The target was an Rrf2 family transcriptional regulator from unclassified Candidatus Riflebacteria: MFMKISTRSRYGLRIMVELAQNAGKGLISAETIAKKQEISEKYIHLLVGPLISAGLVRAVRGAQGGYEIARSSDNISALDVIAAIEGKTEPAPCLGQKFTCSRETDCATQDLWKTLASAVDNVLADCTLTSLMYRHRSKQEAAITYQI

The starting binder was an antibody Fv, its heavy (HC) and light (LC) chains each numbered sequentially: VH: QVQLVQSGAEVKKPGASVKVSCKASGYTFTGYRIHWVRQAPGQGLEWMGTIHPKYDLTNYAQKFQGRVSMTRDTSTSTVYMELSSLRYEDTAVYYCARKRGIDDPSSPFGIFAPLDYWGQGTLVTVSS VL: QSVLTQPASVSGSPGQSITISCTGTSSGVVYPDYVSWYQQHPGKAPKLMIYEVSKRPSGVSSRFSGSKSGNTASLTISGLQAEDEADYYCFSYANILTAVFGGGTKLTVL

Computed backbone of the complex, before any changes:
Amino acid sequence: MFMKISTRSRYGLRIMVELAQNAGKGLISAETIAKKQEISEKYIHLLVGPLISAGLVRAVRGAQGGYEIARSSDNISALDVIAAIEGKTEPAPCLGQKFTCSRETDCATQDLWKTLASAVDNVLADCTLTSLMYRHRSKQEAAITYQI
Amino acid sequence: QVQLVQSGAEVKKPGASVKVSCKASGYTFTGYRIHWVRQAPGQGLEWMGTIHPKYDLTNYAQKFQGRVSMTRDTSTSTVYMELSSLRYEDTAVYYCARKRGIDDPSSPFGIFAPLDYWGQGTLVTVSS
Amino acid sequence: QSVLTQPASVSGSPGQSITISCTGTSSGVVYPDYVSWYQQHPGKAPKLMIYEVSKRPSGVSSRFSGSKSGNTASLTISGLQAEDEADYYCFSYANILTAVFGGGTKLTVL
């Protein structure tokens, strides 16, 4: 697999960062997320389902309903979000399962792909929503400082 | 208070295995990676490997590949390091240490974070 | 050869300042913005003194400071005191997830 991250995974991460920033401030609507993150409301509805199923987002129905983060941002990683979006809801240890032995790739390269997958999983696991949230705030503060 | 409390000293014969425990308290156990570091008598610190307790993701120093296994029990907030086929040169103090989390807006990146809290160390002596 | 090179020992008198160096090899992958320093007294676990080159954890004396220039990080201890006598290790990453310690420097306070 190439190192490209899907558009769905990128948007899923942006949704989750928005929810993490809103933690403790009440529920947030799909419309508000759409405006802040510049993602269509339709796309948010497509992505929120898998995120709820993985236990990352909690939805509350009703006239004053919306979405909130379901766990502490310290205990949600980029690995959790990407695994939920890419159609897997299995526990994180299952992401360490060996790649299915496929005769589509020769045996000489299988160890390379396993090593690369392990490296990617370890990086994503260490990248918490808290770290993404702090990096986002740091960039916003630097941009404001340089704008007069 | 963040604490890492390790199991007691052990004496083993060459060829045996040893399993050292490290019980964490005072923080969200699954949110922080744990590293293992050893120090032979009169020698420097030697990194052995790391485990992410939420995902059971491990990475081992090449020197220990095939002899070391790191596991965890999330129900007891405990990590384990097992070193097999012990040799006399494996006599050392074994430390567990926690990878620092992001708690500072000016330090937004945690992949290269230091080890902020250490266990008290476990002496493993390999002798016949 | 270690990826991170430290002098084996340094010494100083009480009240002086001393500097311990930590130099990465040009062929190694060391992330110079993420160098940390540990103090270790005999029989005790290491203690984090400096991280990200120059940042001090809460509770660490301002007598300890860090800097870098090129591939060399430096730990400076000002106002040297008897309790500063210890072993000092620099730390960084050789690769993603592959951590590395320098060989250590014994500080003697004369």

All structures and binding outcomes described here were predicted computationally, not measured.

The first design introduced HC L57F in CDR-H2, where the leucine lay against target Asp121 and Asn122. Carrying this mutation, the binder formed a stronger predicted interaction, and it became the parent sequence. The phenylalanine kept both contacts and also reached target Leu79 and Ala125, suggesting that the larger ring covered this nonpolar patch more fully.

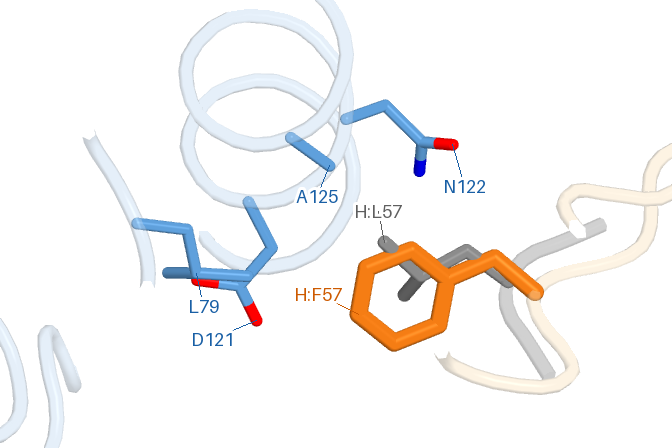
HC L57F (old side chain gray, new orange) with target Leu79, Asp121, Asn122 and Ala125 (blue). Each close-up shows one of several predicted models, with close polar atoms joined by dashes; some don't hold up in repeat predictions, and the text doesn't count them.

The next design combined HC Y32V, Y55W and F109L with LC I96L. HC Tyr55 had hydrogen-bonded to target Ser77 and Asp80 and rested against Leu79, Asp80 and Ala125. HC Tyr32 had grazed target Asp74, HC Phe109 had contacted target Cys127, Leu132 and Arg135, and LC Ile96 had touched target Ala119. The predicted effect on binding was unfavorable. In a shifted pose, HC Trp55 lacked the tyrosine's hydrogen bonds, HC Val32 made no stable contact, HC Leu109 kept only target Cys127, and LC Leu96 moved to target Val123. Lost hydrogen bonding and reduced packing may both have contributed.

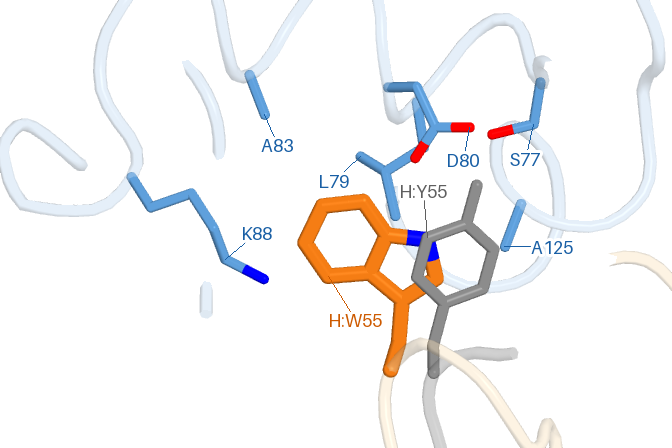
HC Y55W with target Ser77, Leu79, Asp80 and Ala125.

HC Y55W was then paired with HC D103L, which replaced a CDR-H3 aspartate that brushed target Tyr134. This variant was predicted to be strongly affinity-lowering. The leucine remained peripheral, while the tryptophan again lost the bonds to target Ser77 and Asp80 and the contact with Ala125. A bond from HC Thr30 to target Asn75 also disappeared. The missing tyrosine hydroxyl was a likely cause, although neither design isolated it.

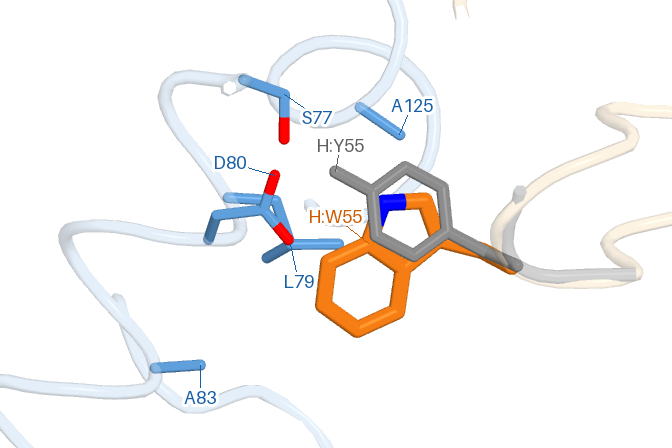
HC Y55W with target Ser77, Leu79, Asp80, Ala83 and Ala125.

HC P105K replaced a CDR-H3 proline that lay against target Tyr134 and Ser138. With this mutation, predicted binding was essentially unchanged, and the parent sequence was retained. The lysine found no stable partner, implying that the proline's contacts contributed little.

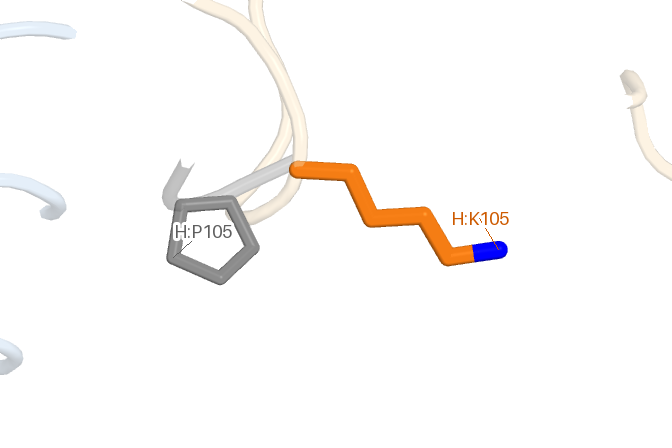
HC P105K, with the old binder superimposed on the new pose.

Another design joined HC T28D, Y55R and S107T with LC L97T. Besides the HC Tyr55 network, these involved the contacts of HC Thr28 with target Asn75, LC Leu97 with target Asn122 and, marginally, HC Ser107 with target Arg135. The modelled interaction was far weaker than that of the parent sequence. The binder could not be placed reliably, so no new contacts were available to explain the loss.

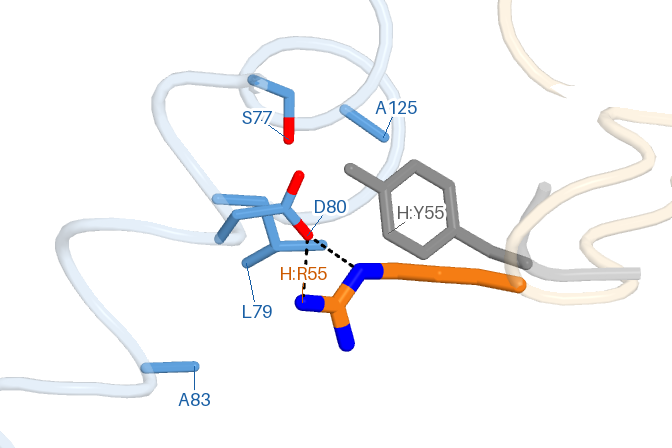
HC Y55R with target Ser77, Leu79, Asp80 and Ala125.

HC F57T and P105T removed the ring covering target Leu79, Asp121, Asn122 and Ala125, along with the proline beside target Tyr134. The computed effect on binding was highly unfavorable, and no dependable pose emerged. Since the proline had appeared dispensable, the small, polar threonine at HC position 57 was the likelier cause.

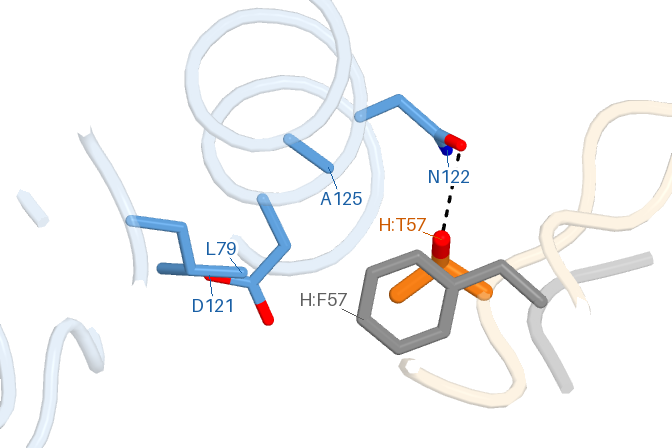
HC F57T with target Leu79, Asp121, Asn122 and Ala125.

HC R33H, Y55H, I102G and F109Y were introduced together. In CDR-H1, HC Arg33 had hydrogen-bonded to target Asn122 and formed a salt bridge with Asp126. HC Ile102 had contacted target Ser131 and Tyr134, and the two aromatic residues had the partners described above. The variant was predicted to lower affinity sharply. Its placement was uncertain, possibly because several anchoring contacts were disturbed at once.

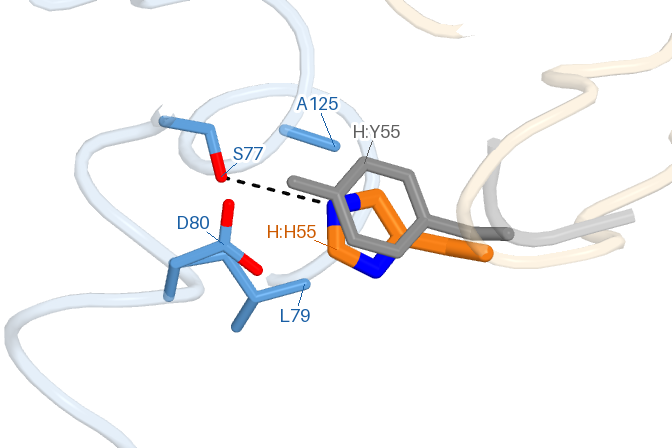
HC Y55H with target Ser77, Leu79, Asp80 and Ala125.

HC Y32D and R33K altered the tyrosine near target Asp74 and the arginine engaging target Asn122 and Asp126. The prediction was no appreciable change in binding, and neither mutation was kept. HC Asp32 had no lasting contact, but HC Lys33 reproduced both the hydrogen bond and the salt bridge, and LC Leu97 gained contact with target Ala119. Either long, positively charged side chain apparently suited target Asp126.

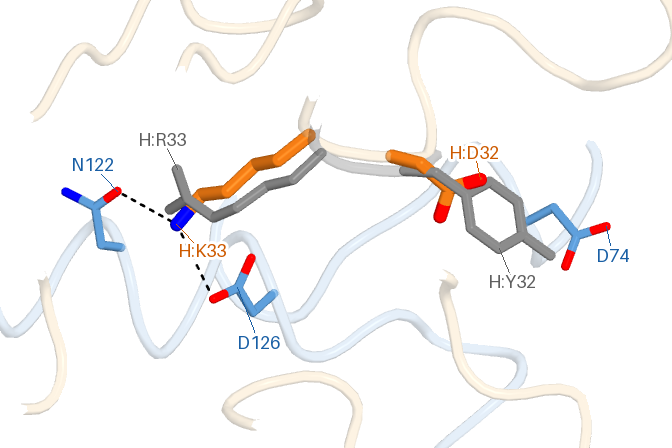
HC R33K and Y32D with target Asp74, Asn122 and Asp126.

HC F57R and F109L replaced the rings lying on the target's Leu79 and Ala125 patch and on its Cys127, Leu132 and Arg135, respectively. Carrying both, the binder formed a much weaker predicted interaction than the parent sequence. HC Leu109 kept its partners and added target Ser131, whereas HC Arg57 formed a salt bridge with target Asp121 but lost its other contacts. An ion pair probably could not compensate for the lost nonpolar packing.

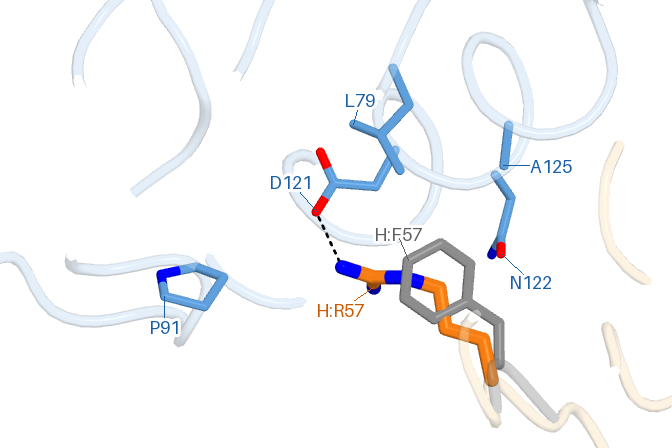
HC F57R with target Leu79, Asp121, Asn122 and Ala125.

HC H52F and G101K changed a CDR-H2 histidine that touched target Ala125 and hydrogen-bonded to its backbone, and a CDR-H3 glycine with no stable contact. The effect on predicted binding was favorable, and both entered the parent sequence. HC Phe52 stayed against target Ala125 without the hydrogen bond, while HC Lys101 bonded to the backbone of target Asp74 and contacted Thr128. HC Thr30 lost its bond to target Asn75. The gain could have come from the lysine's reach, the less polar ring or both.

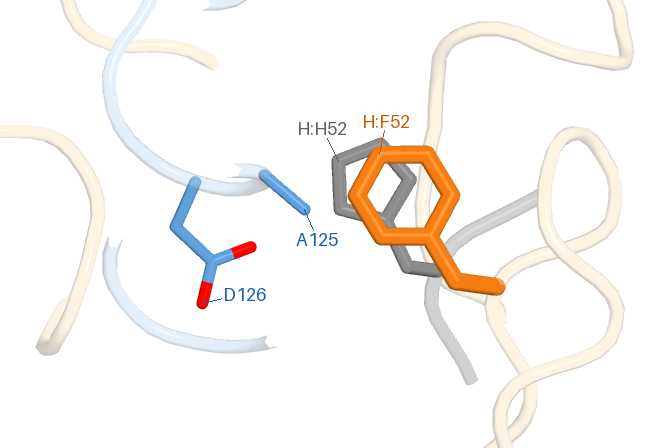
HC H52F with target Ala125 and Asp126.

HC F52L then exchanged the ring on target Ala125 for a branched side chain. This variant was computed to be affinity-lowering. The leucine still touched that alanine, and HC Pro105 even gained contacts with target Arg135 and Ser138, so the contacts did not explain the result. A flat ring may simply have fitted better.

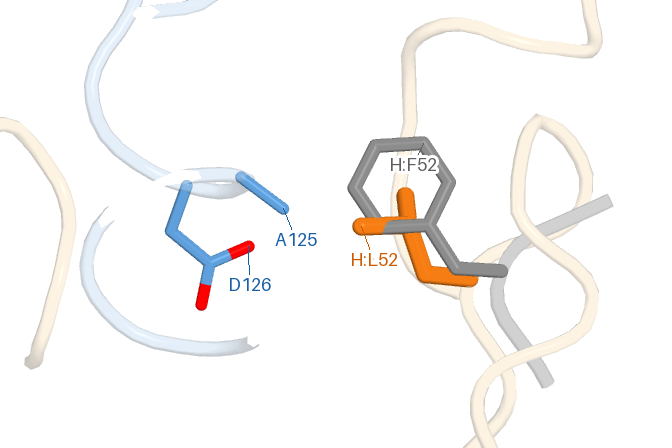
HC F52L with target Ala125 and Asp126.

HC G31T, I102P, D104S and P105H were tested together. HC Gly31 had lacked a stable partner, HC Ile102 had contacted target Ser131, and HC Asp104 and Pro105 had met target Tyr134, the aspartate only lightly. When these mutations were introduced, predicted binding improved, and all four joined the parent sequence. HC Thr31 lay against target Asn75 and hydrogen-bonded to it, HC Pro102 kept target Ser131, and HC Ser104 settled against target Tyr134 as HC His105 disengaged. The new hydrogen bond and a stiffer CDR-H3 were plausible contributors, but could not be separated.

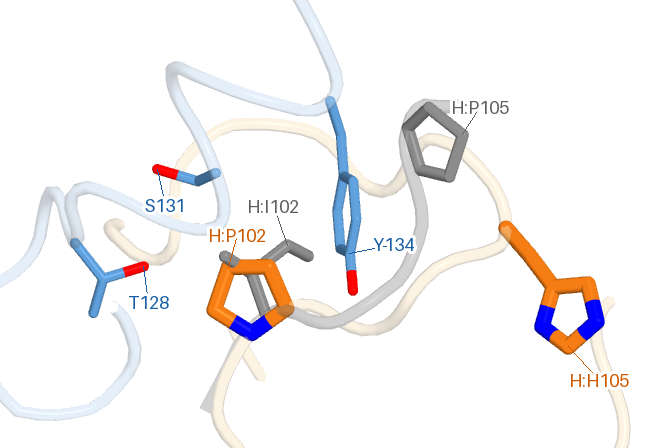
HC I102P and P105H with target Thr128, Ser131 and Tyr134.

HC P102M and D103F replaced the proline on target Ser131 and the aspartate skimming target Tyr134. The modelled interaction roughly matched that of the parent sequence, which was retained. HC Phe103 spread over target Thr130, Ser131 and Tyr134, but HC Met102 scarcely reached the target, HC Ser104 left target Tyr134, and HC Lys54 lost its bond to the backbone of target Asn75. Gains and losses appeared to cancel.

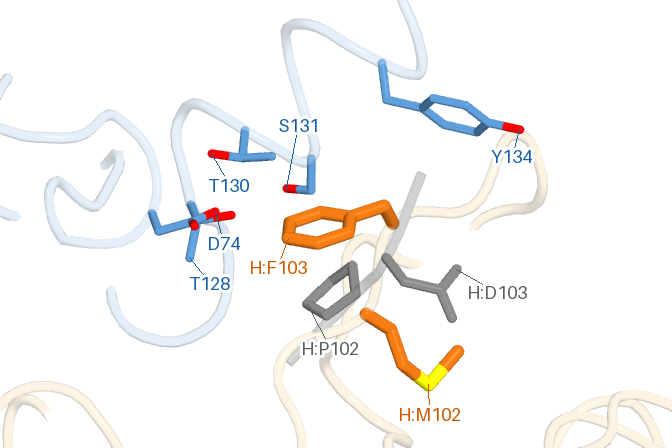
HC D103F and P102M with target Thr130, Ser131 and Tyr134.

HC T31G and F52H restored the starting residues at positions contacting target Asn75 and Ala125, respectively. The effect was predicted to be unfavorable for binding. HC His52 still met the alanine, but HC Gly31 only grazed target Asp74 and Asn75, and HC Lys101 also lost a hydrogen bond to that asparagine. A weakened polar network was a likely reason, although the ring change may have mattered too.

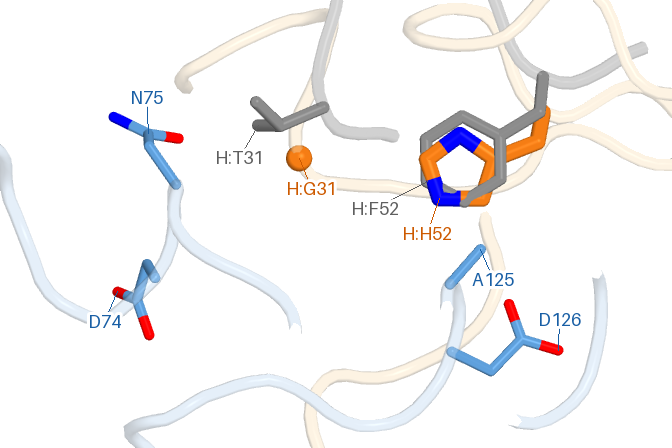
HC F52H and T31G with target Asp74, Asn75, Ala125 and Asp126.

HC F52K and K101E replaced the ring on target Ala125 and the lysine bonded to target Asn75 and the Asp74 backbone. With this pair, predicted binding was impaired. HC Lys52 gained a bond to the backbone of target Ala125 and a salt bridge with Asp126. However, HC Glu101 lost the lysine's bonds and brought negative charge near target Asp74, and HC Thr31 no longer lay against target Asn75. Repulsion and loss of the ring may have outweighed the new polar contacts.

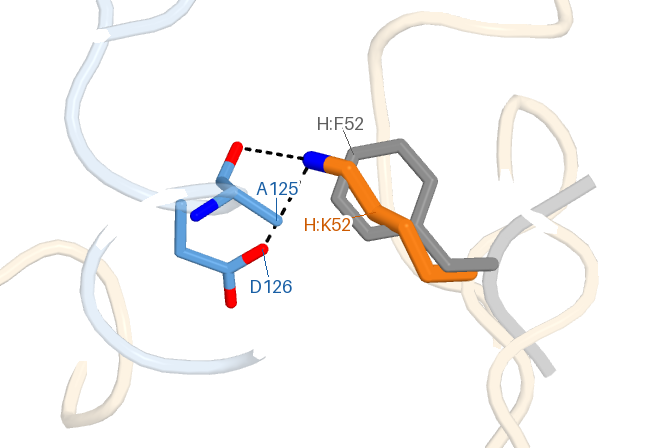
HC F52K with target Ala125 and Asp126.

The best design overall carried HC G31T, H52F, L57F, G101K, I102P, D104S and P105H. It was predicted to bind far better than the starting binder, with moderate confidence in the modelled interface.

Its sequence was: VH: QVQLVQSGAEVKKPGASVKVSCKASGYTFTTYRIHWVRQAPGQGLEWMGTIFPKYDFTNYAQKFQGRVSMTRDTSTSTVYMELSSLRYEDTAVYYCARKRKPDSHSSPFGIFAPLDYWGQGTLVTVSS VL: QSVLTQPASVSGSPGQSITISCTGTSSGVVYPDYVSWYQQHPGKAPKLMIYEVSKRPSGVSSRFSGSKSGNTASLTISGLQAEDEADYYCFSYANILTAVFGGGTKLTVL

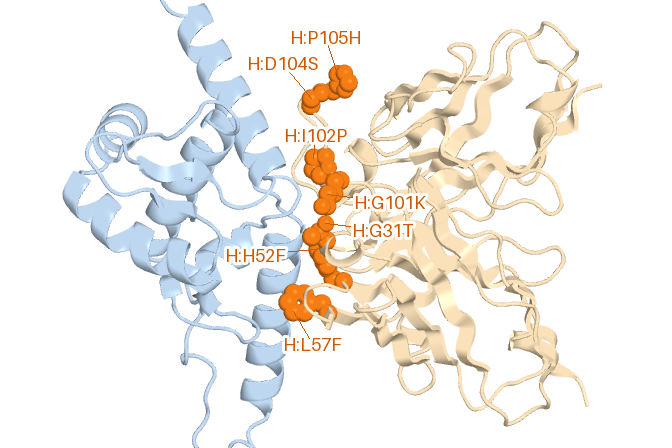
The final complex, with the target pale blue, the binder pale orange and the mutated side chains as orange spheres.

Overall, the predictions favored an aromatic CDR-H2 around target Leu79 and Ala125. Phenylalanine outperformed leucine at HC positions 52 and 57 in single mutations, and HC Tyr55 supplied hydrogen bonds to target Ser77 and Asp80. Every design replacing that tyrosine fared worse, though always with other mutations present. Around this core, the favored designs met the target's acidic residues with positive charge: HC Arg33 or Lys33 at target Asp126, HC Lys101 near target Asp74, and the unvaried HC Lys54 and Lys99 at target Asp80 and Asp126, respectively. They also offered target Asn75 a hydrogen-bonding partner such as HC Thr31, and kept nonpolar HC Phe109, HC Ile111, LC Ile96 and LC Leu97 along the target stretch from Asn122 to Cys127. HC positions 102 to 105 appeared more permissive. The predictions argued against losing the HC Tyr55 hydroxyl, trading the rings at HC 52 or 57 for smaller or charged side chains even to gain a salt bridge, and placing an acid beside target Asp74.